# Substitutions in a minibinder against a mycobacterial aminotransferase

The target was an aminotransferase class-III family protein from Mycobacterium, possibly a single domain of it.

Target sequence: MIEADGLIARAAEYGRYLRARLDELAAEFPGLVLDVRGRGLMCAFSLPTTTDRDELIRRLWQRRVIVLPSGSDSVRFRPALTVSRAEIDEAAEAVRHAVEDLA

Starting binder sequence: MNEDKLPVSDKEKKEFLQEILEFVKELKEKKGYSAKLKVKPNYIELVVYDKKGNELIGDLFELPNQKDFKEQKKEFEEFKKLFQ

Structure prediction before any mutation:
């Protein structure tokens, strides 16, 4: 569908933007934001412990940022195809705040 | 369940990778698209490019255990539908 093609291109752009924001966080918190991976529809990263991962998810949920667990120590981000740049910025800042509290 | 937490076997990972490679082959034959894969023990990253080499879209398949693997196989089926 023509609508799907436009949404795909938009999702690719926002996936690259999300990845770049997570890479910045990994550079800022290299002991906590580990192994940033993915491009496009889904990105993920790991934390040092399951406890840290669960606490991150809890704090992000409190800020209305929904992420999913992956394995024992990772989270994954799969934004809706309609996500905005502002929503990605909000999610990245929520991650920053949550990670600062873990540090 | 305990089965959900079991690791994905090397055989299962290899079979899934083959499914992805067959899809990439079909994309090349039918649309002229290419792809790059980054294969790691617990994940596969896939990026598809158009005929001119421009990035179209990518995805990530997390494979740390059987539960995630089941979800990621579904994710791959959805990803394939984007190109129909």
């Amino acid at each position: 569908m023509i609508e799907a093609d436009g949404l795909i291109a938009r999702a690719a752009e926002y996936g690259r933007y999300l990845r770049a924001r997570l890479d910045e966080l990994a550079a800022e918190f290299p002991g906590l934001v580990l192994d940033v991976r993915g491009r496009g529809l889904m990105c993920a990263f790991s934390l040092p412990t399951t406890t840290d991962r669960d606490e991150l998810i809890r704090r992000l949920w409190q800020r209305r940022v929904i992420v999913l667990p992956s394995g024992s120590d990772s989270v994954r981000f799969r934004p809706a195809l309609t996500v905005s740049r502002a929503e990605i910025d909000e999610a990245a800042e929520a991650v920053r705040h949550a990670v600062e509290d873990l540090a | 369940m305990n089965e959900d937490k079991l690791p994905v076997s090397d055989k299962e990972k290899k079979e899934f990778l083959q499914e992805i490679l067959e899809f990439v082959k079909e994309l090349k034959e039918k649309k002229g698209y290419s792809a790059k894969l980054k294969v790691k023990p617990n994940y596969i990253e896939l990026v598809v490019y158009d005929k001119k080499g421009n990035e179209l879209i990518g995805d990530l398949f997390e494979l740390p255990n059987q539960k995630d693997f089941k979800e990621q196989k579904k994710e791959f089926e959805e990803f394939k539908k984007l190109f129909q």

All structures and binding effects are a model's predictions, presumably reasonable but never measured.

## Round 1

The binder bearing proline 41 to glutamate, isoleucine 57 to leucine and glutamate 75 to tyrosine was predicted to engage the target more tightly, and became the current lead. Leu57, on the third strand, kept isoleucine's contacts with target Ile8, Ala12 and Leu41 and also reached Ala11. Tyr75, on the second helix, traded a salt bridge to target Arg78 for packing against it and a hydrogen bond to Arg76. Either could have helped; Glu41 made no lasting contact.

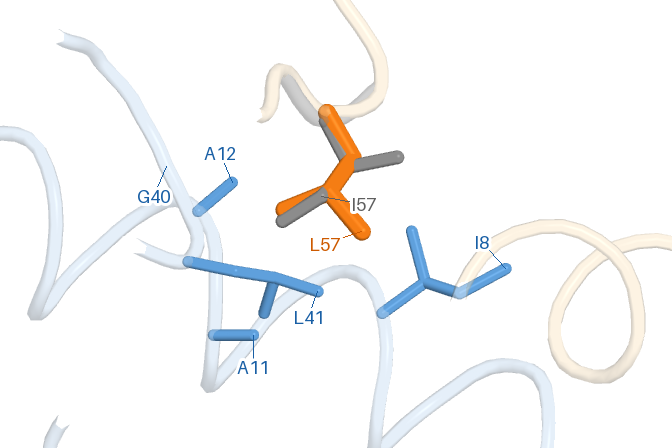
Isoleucine 57 to leucine near target Ile8, Ala11, Ala12 and Leu41, with the old side chain gray, the new one orange and target residues blue. In every panel, a dashed line is a polar contact in that particular model; the text follows the consensus of the predictions, so the two can differ.

## Round 2

Under tyrosine 43 to methionine, leucine 60 to tyrosine and glutamate 71 to aspartate, predicted affinity fell sharply. Met43 lost tyrosine's packing on target Arg37. Tyr60, perhaps too bulky, no longer reached target Met42 or Cys43, and the backbone hydrogen bond from binder Gly58 to target Leu41 disappeared. Asp71 preserved the salt bridge to target Arg76.

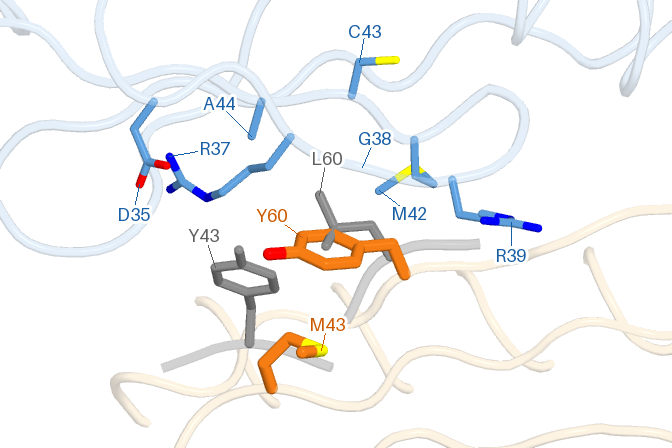
Leucine 60 to tyrosine and tyrosine 43 to methionine near target Arg37, Met42 and Cys43.

## Round 3

With phenylalanine 61 to tyrosine and proline 64 to alanine, the binder was expected to bind more avidly, and became the current lead. Neither residue at 61 held a target contact, and Ala64 only grazed target Gly71, where proline had packed. The contacts did not explain the gain.

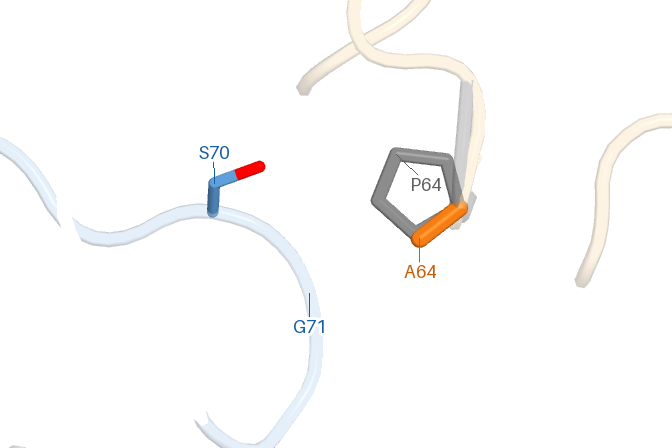
Proline 64 to alanine beside target Ser70 and Gly71.

## Round 4

The binder bearing glutamate 55 to methionine, leucine 60 to methionine and glutamate 62 to alanine was predicted to bind far less tightly, and could not be placed reliably. In the current lead, Glu55 and Glu62 paired with target Arg39 and Arg37, respectively. Removing both charges while reshaping position 60 probably cost too much.

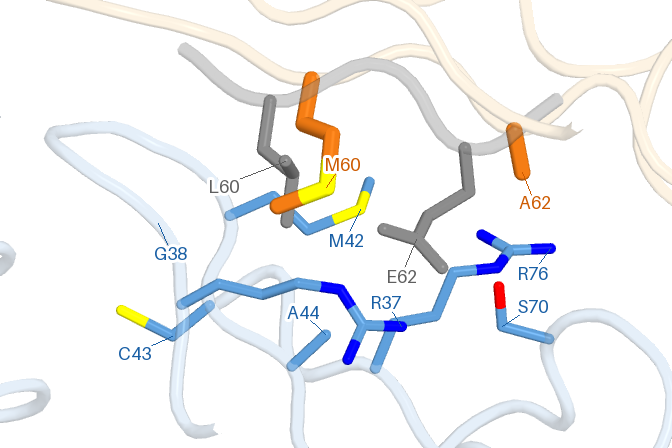
Leucine 60 to methionine and glutamate 62 to alanine near target Arg37, Met42 and Ser70.

## Round 5

Under valine 47 to glutamate, tyrosine 75 to lysine and phenylalanine 83 to tyrosine, computed affinity dropped steeply. Glu47 gained a salt bridge to target Arg39, but binder Glu55 lost its own. Lys75 kept target Met42 but lost Arg76 and Arg78, which plausibly repelled its charge. Tyr83 only brushed target Ile8, where phenylalanine had packed.

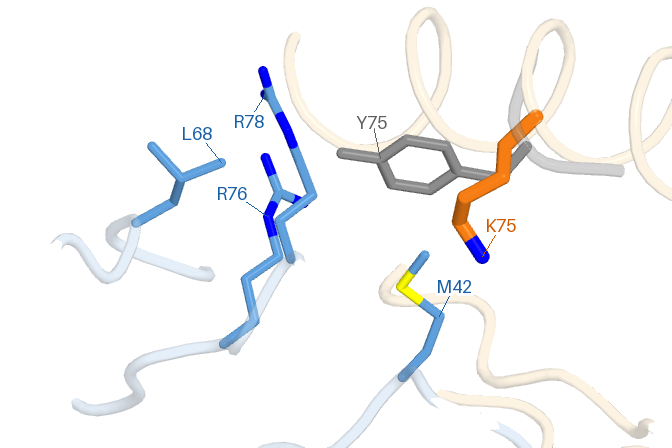
Tyrosine 75 to lysine near target Met42, Arg76 and Arg78.

## Round 6

With tyrosine 43 to glutamate, glutamine 72 to glycine and leucine 82 to isoleucine, the binder was expected to bind far less avidly. Glu43 replaced ring packing on target Arg37 with a salt bridge, and Ile82 kept target Ile8 but lost Leu7. Gly72 gave up only marginal contacts, but may have loosened the binder's second helix.

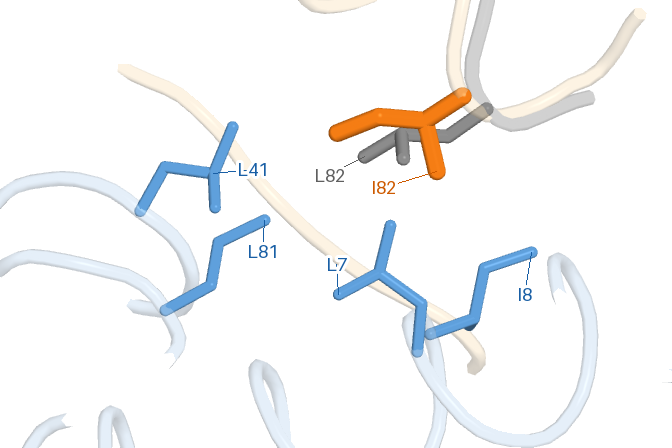
Leucine 82 to isoleucine near target Leu7 and Ile8.

## Round 7

The binder bearing leucine 57 to alanine, aspartate 68 to isoleucine and tyrosine 75 to glutamate was predicted to engage much more weakly, with no dependable binding arrangement. The substitutions shrank the side chain covering target Ala11, Ala12 and Leu41, removed the carboxylate bonded to the Gly71 backbone, and took away the ring lying on Met42 and Arg78. Their effects could not be separated.

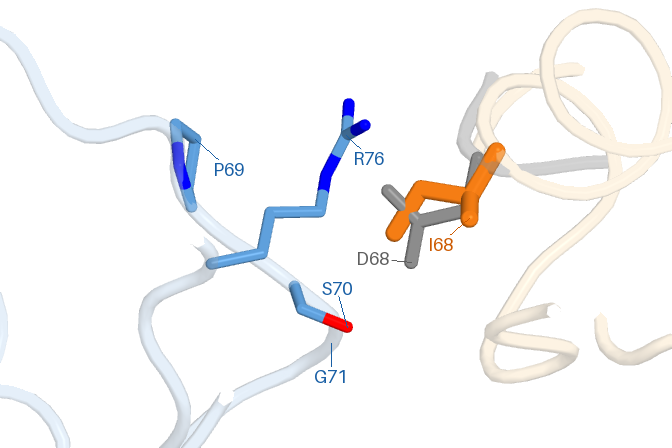
Aspartate 68 to isoleucine near target Ser70, Gly71 and Arg76.

## Round 8

Under tyrosine 43 to histidine and tyrosine 49 to lysine, predicted affinity went far down, and the binder's position became uncertain. Tyr43 had rested on target Arg37, while Tyr49 had skimmed Arg39. A smaller ring and a positive charge probably suited these arginines poorly.

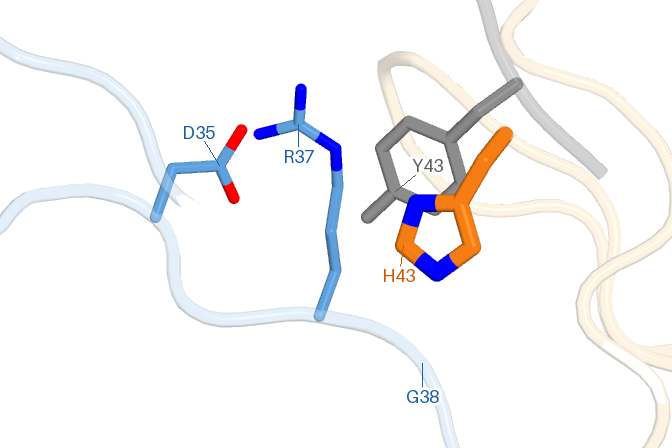
Tyrosine 43 to histidine, overlaid on the earlier design's pose, near target Asp35 and Arg37.

## Round 9

With glycine 58 to asparagine and phenylalanine 79 to valine, the binder was expected to bind much less avidly, and no convincing complex emerged. Gly58 had hydrogen-bonded backbone to backbone with target Leu41, on which Phe79 also packed. A side chain at 58 may have obstructed that close approach, and valine was probably too short to replace the ring.

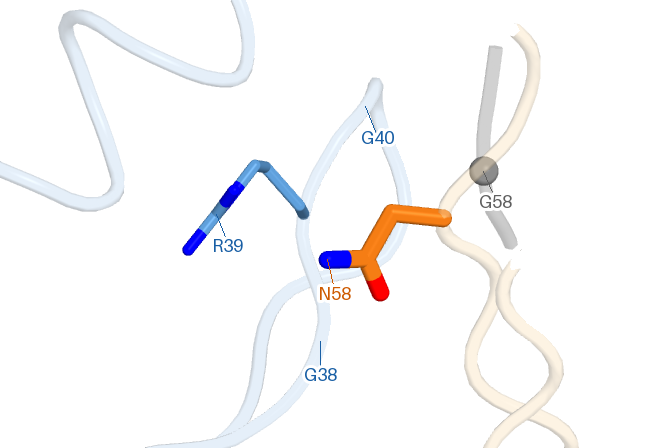
Glycine 58 to asparagine near target Gly38, Arg39 and Gly40.

## Round 10

The binder bearing tyrosine 43 to methionine, leucine 56 to aspartate and glutamate 62 to alanine was predicted to bind far less tightly, without a trustworthy placement. Target Arg37 was deprived of both a ring and a carboxylate, the latter also bonded to Ser70. Asp56 introduced charge where leucine had lightly touched nonpolar target Ile8 and Ala12.

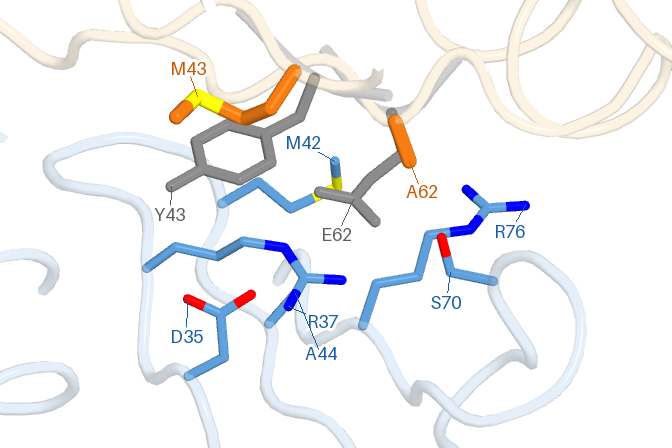
Glutamate 62 to alanine and tyrosine 43 to methionine, overlaid on the earlier design's pose, near target Arg37 and Ser70.

## Round 11

Under alanine 64 to leucine and asparagine 65 to aspartate, computed affinity went down. Leu64 added loop packing on target Ser70 and Gly71, while Asp65, like asparagine, scarcely met Gly71. Binder Glu55 stopped packing on target Arg39, but the contacts gave no clear reason for the decline.

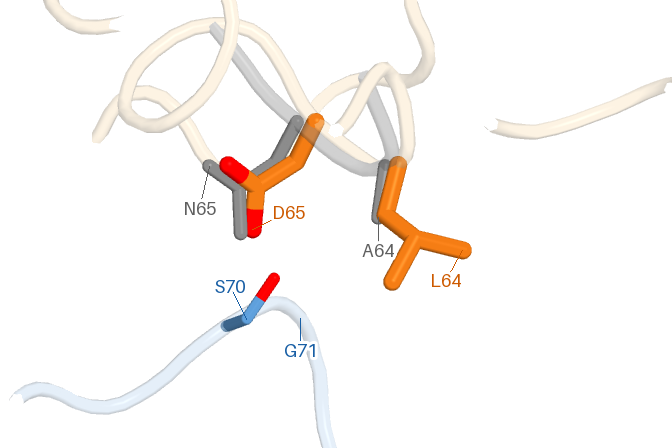
Alanine 64 to leucine and asparagine 65 to aspartate beside target Ser70 and Gly71.

## Round 12

With glutamate 71 to proline and leucine 82 to alanine, the binder was expected to bind far less avidly. Pro71 lost the salt bridge to target Arg76 and probably distorted the second helix. Ala82 no longer reached target Leu7, and neighboring binder Phe83 left target Ile8. New salt bridges elsewhere apparently did not compensate.

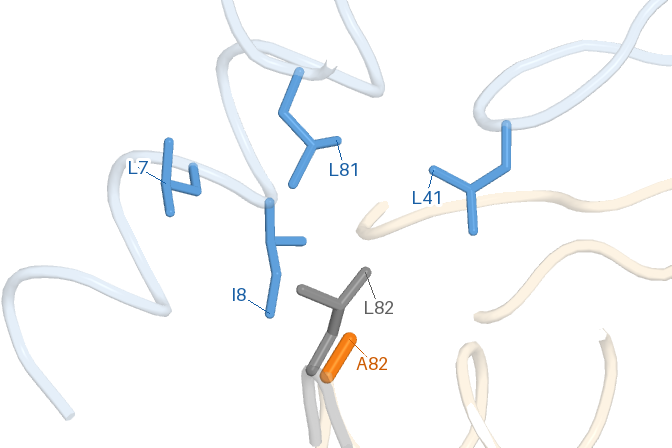
Leucine 82 to alanine near target Leu7 and Ile8.

## Round 13

The binder bearing glutamate 55 to tryptophan and leucine 60 to tyrosine was predicted to engage far more weakly, and its docking was unresolved. Tryptophan could not reproduce the salt bridge to target Arg39. As in round 2, tyrosine may have been too large for leucine's site against target Met42, Cys43 and Ala44.

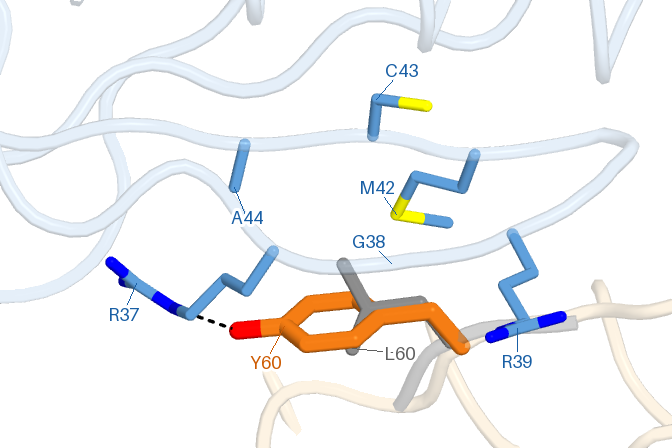
Leucine 60 to tyrosine near target Met42, Cys43 and Ala44.

## Round 14

Under leucine 57 to glutamate and leucine 82 to phenylalanine, predicted affinity declined. Glu57 gained a hydrogen bond to the target Leu41 backbone but left Ala11 and Ala12, while Phe82 packed on Leu41 instead of Leu7 and Ile8. Poorer coverage of this nonpolar target helix was a plausible cause.

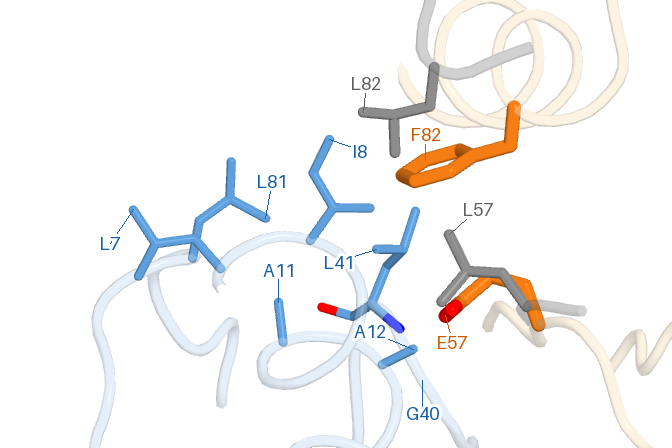
Leucine 57 to glutamate and leucine 82 to phenylalanine near target Ile8, Ala11, Ala12 and Leu41.

## Round 15

With lysine 36 to glutamate, glutamate 45 to aspartate and phenylalanine 83 to leucine, the binder was expected to bind more avidly, and became the current lead. Glu36 just reached target Arg39, a charge reversal that plausibly suited this basic surface. Asp45 hydrogen-bonded to the target Gly38 backbone where glutamate had only packed, and binder Glu55 regained a salt bridge to target Arg16. Leu83 loosened the contact with target Ile8. No substitution could be credited alone.

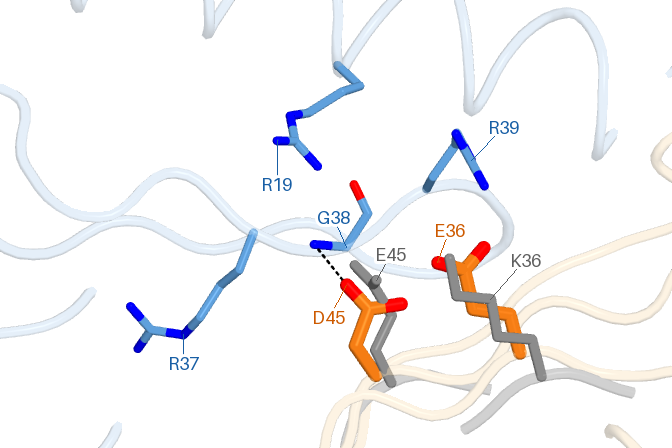
Glutamate 45 to aspartate and lysine 36 to glutamate near target Gly38 and Arg39.

## Round 16

The binder bearing glutamine 18 to asparagine and aspartate 45 to glutamate was predicted to bind about as tightly as the current lead, which was retained. Position 18 stayed off the interface. Glu45 kept the hydrogen bond to target Gly38 and added packing there and on Arg37, suggesting that either acid could serve.

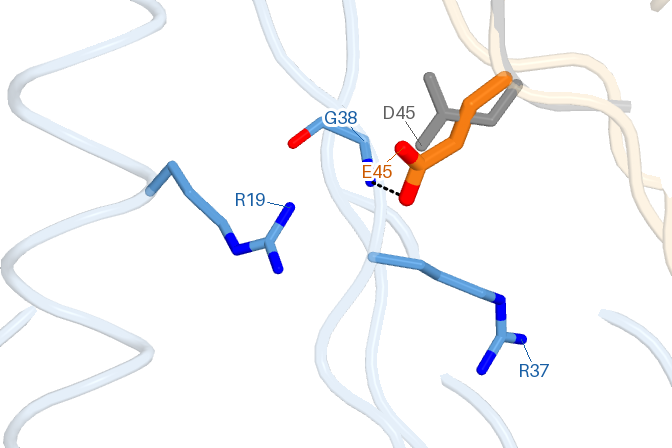
Aspartate 45 to glutamate near target Arg37 and Gly38.

## Round 17

Under glutamine 18 to asparagine, aspartate 45 to glutamate and phenylalanine 69 to leucine, computed affinity fell sharply. Only Leu69 distinguished this variant from the previous one, implicating it although neither residue at 69 held a target contact. Binder Leu57 withdrew from target Ile8, Ala11 and Ala12, so Phe69 may have supported the binder's own fold.

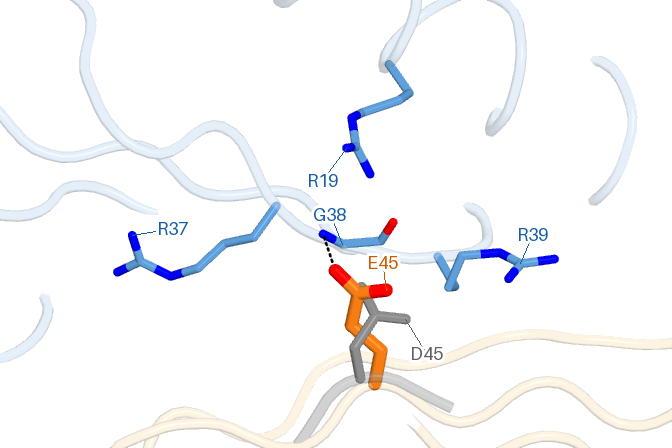
Aspartate 45 to glutamate near target Gly38 and Arg39.

## Round 18

With leucine 56 to alanine and leucine 60 to isoleucine, the binder was expected to bind less avidly. Ala56 only grazed target Ile8, on which leucine had packed. Ile60 kept target Arg37, Gly38 and Met42 but missed Cys43 and Ala44, perhaps because it branches closer to the backbone.

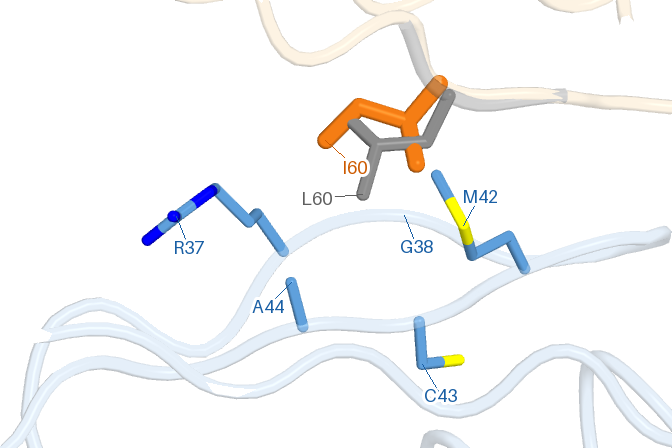
Leucine 60 to isoleucine near target Met42, Cys43 and Ala44.

## Final design and target preferences

The best design came from round 15 and carried the substitutions of rounds 1, 3 and 15. It was predicted to bind far better than the starting binder, through a confidently modelled interface.

Final binder sequence: MNEDKLPVSDKEKKEFLQEILEFVKELKEKKGYSAELKVKENYIDLVVYDKKGNELLGDLYELANQKDFKEQKKYFEEFKKLLQ

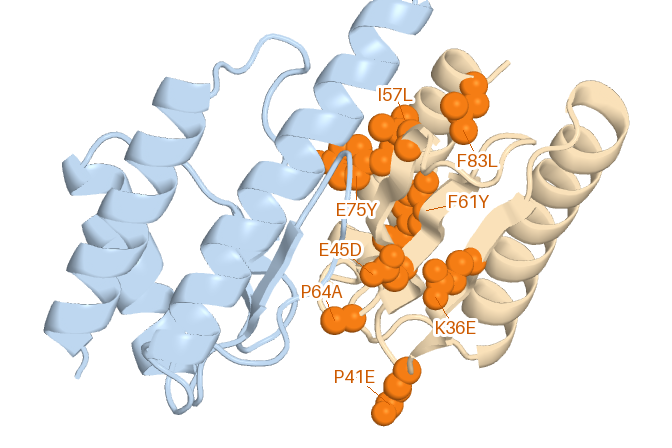
The final complex, with the target pale blue, the binder pale orange and side chains differing from the start as orange spheres.

The predictions favored a binder strand lying close along the target's Arg37–Met42 loop, with Gly58 bonded to the target Leu41 backbone. Binder Leu56 and Leu57 covered the nonpolar patch around target Ile8, Ala11 and Ala12, and Leu82 packed on Leu41. Binder Leu60 reached target Met42, Cys43 and Ala44; every variant replacing it fared worse, though always alongside other substitutions.

Around this core, the predictions favored acids and tyrosines facing the target's arginines: Glu55 for Arg16 and Arg39, Tyr43 and Glu62 for Arg37, Asp68 and Glu71 for Arg76, and Asp59 and Tyr75 for Arg78. Either acid at binder position 45 could bond to the target Gly38 backbone. They disfavored variants that removed these charges or rings, placed lysine near the arginines, shrank or charged the interface leucines, put glycine or proline into the second helix, or replaced the binder's Phe69 with leucine.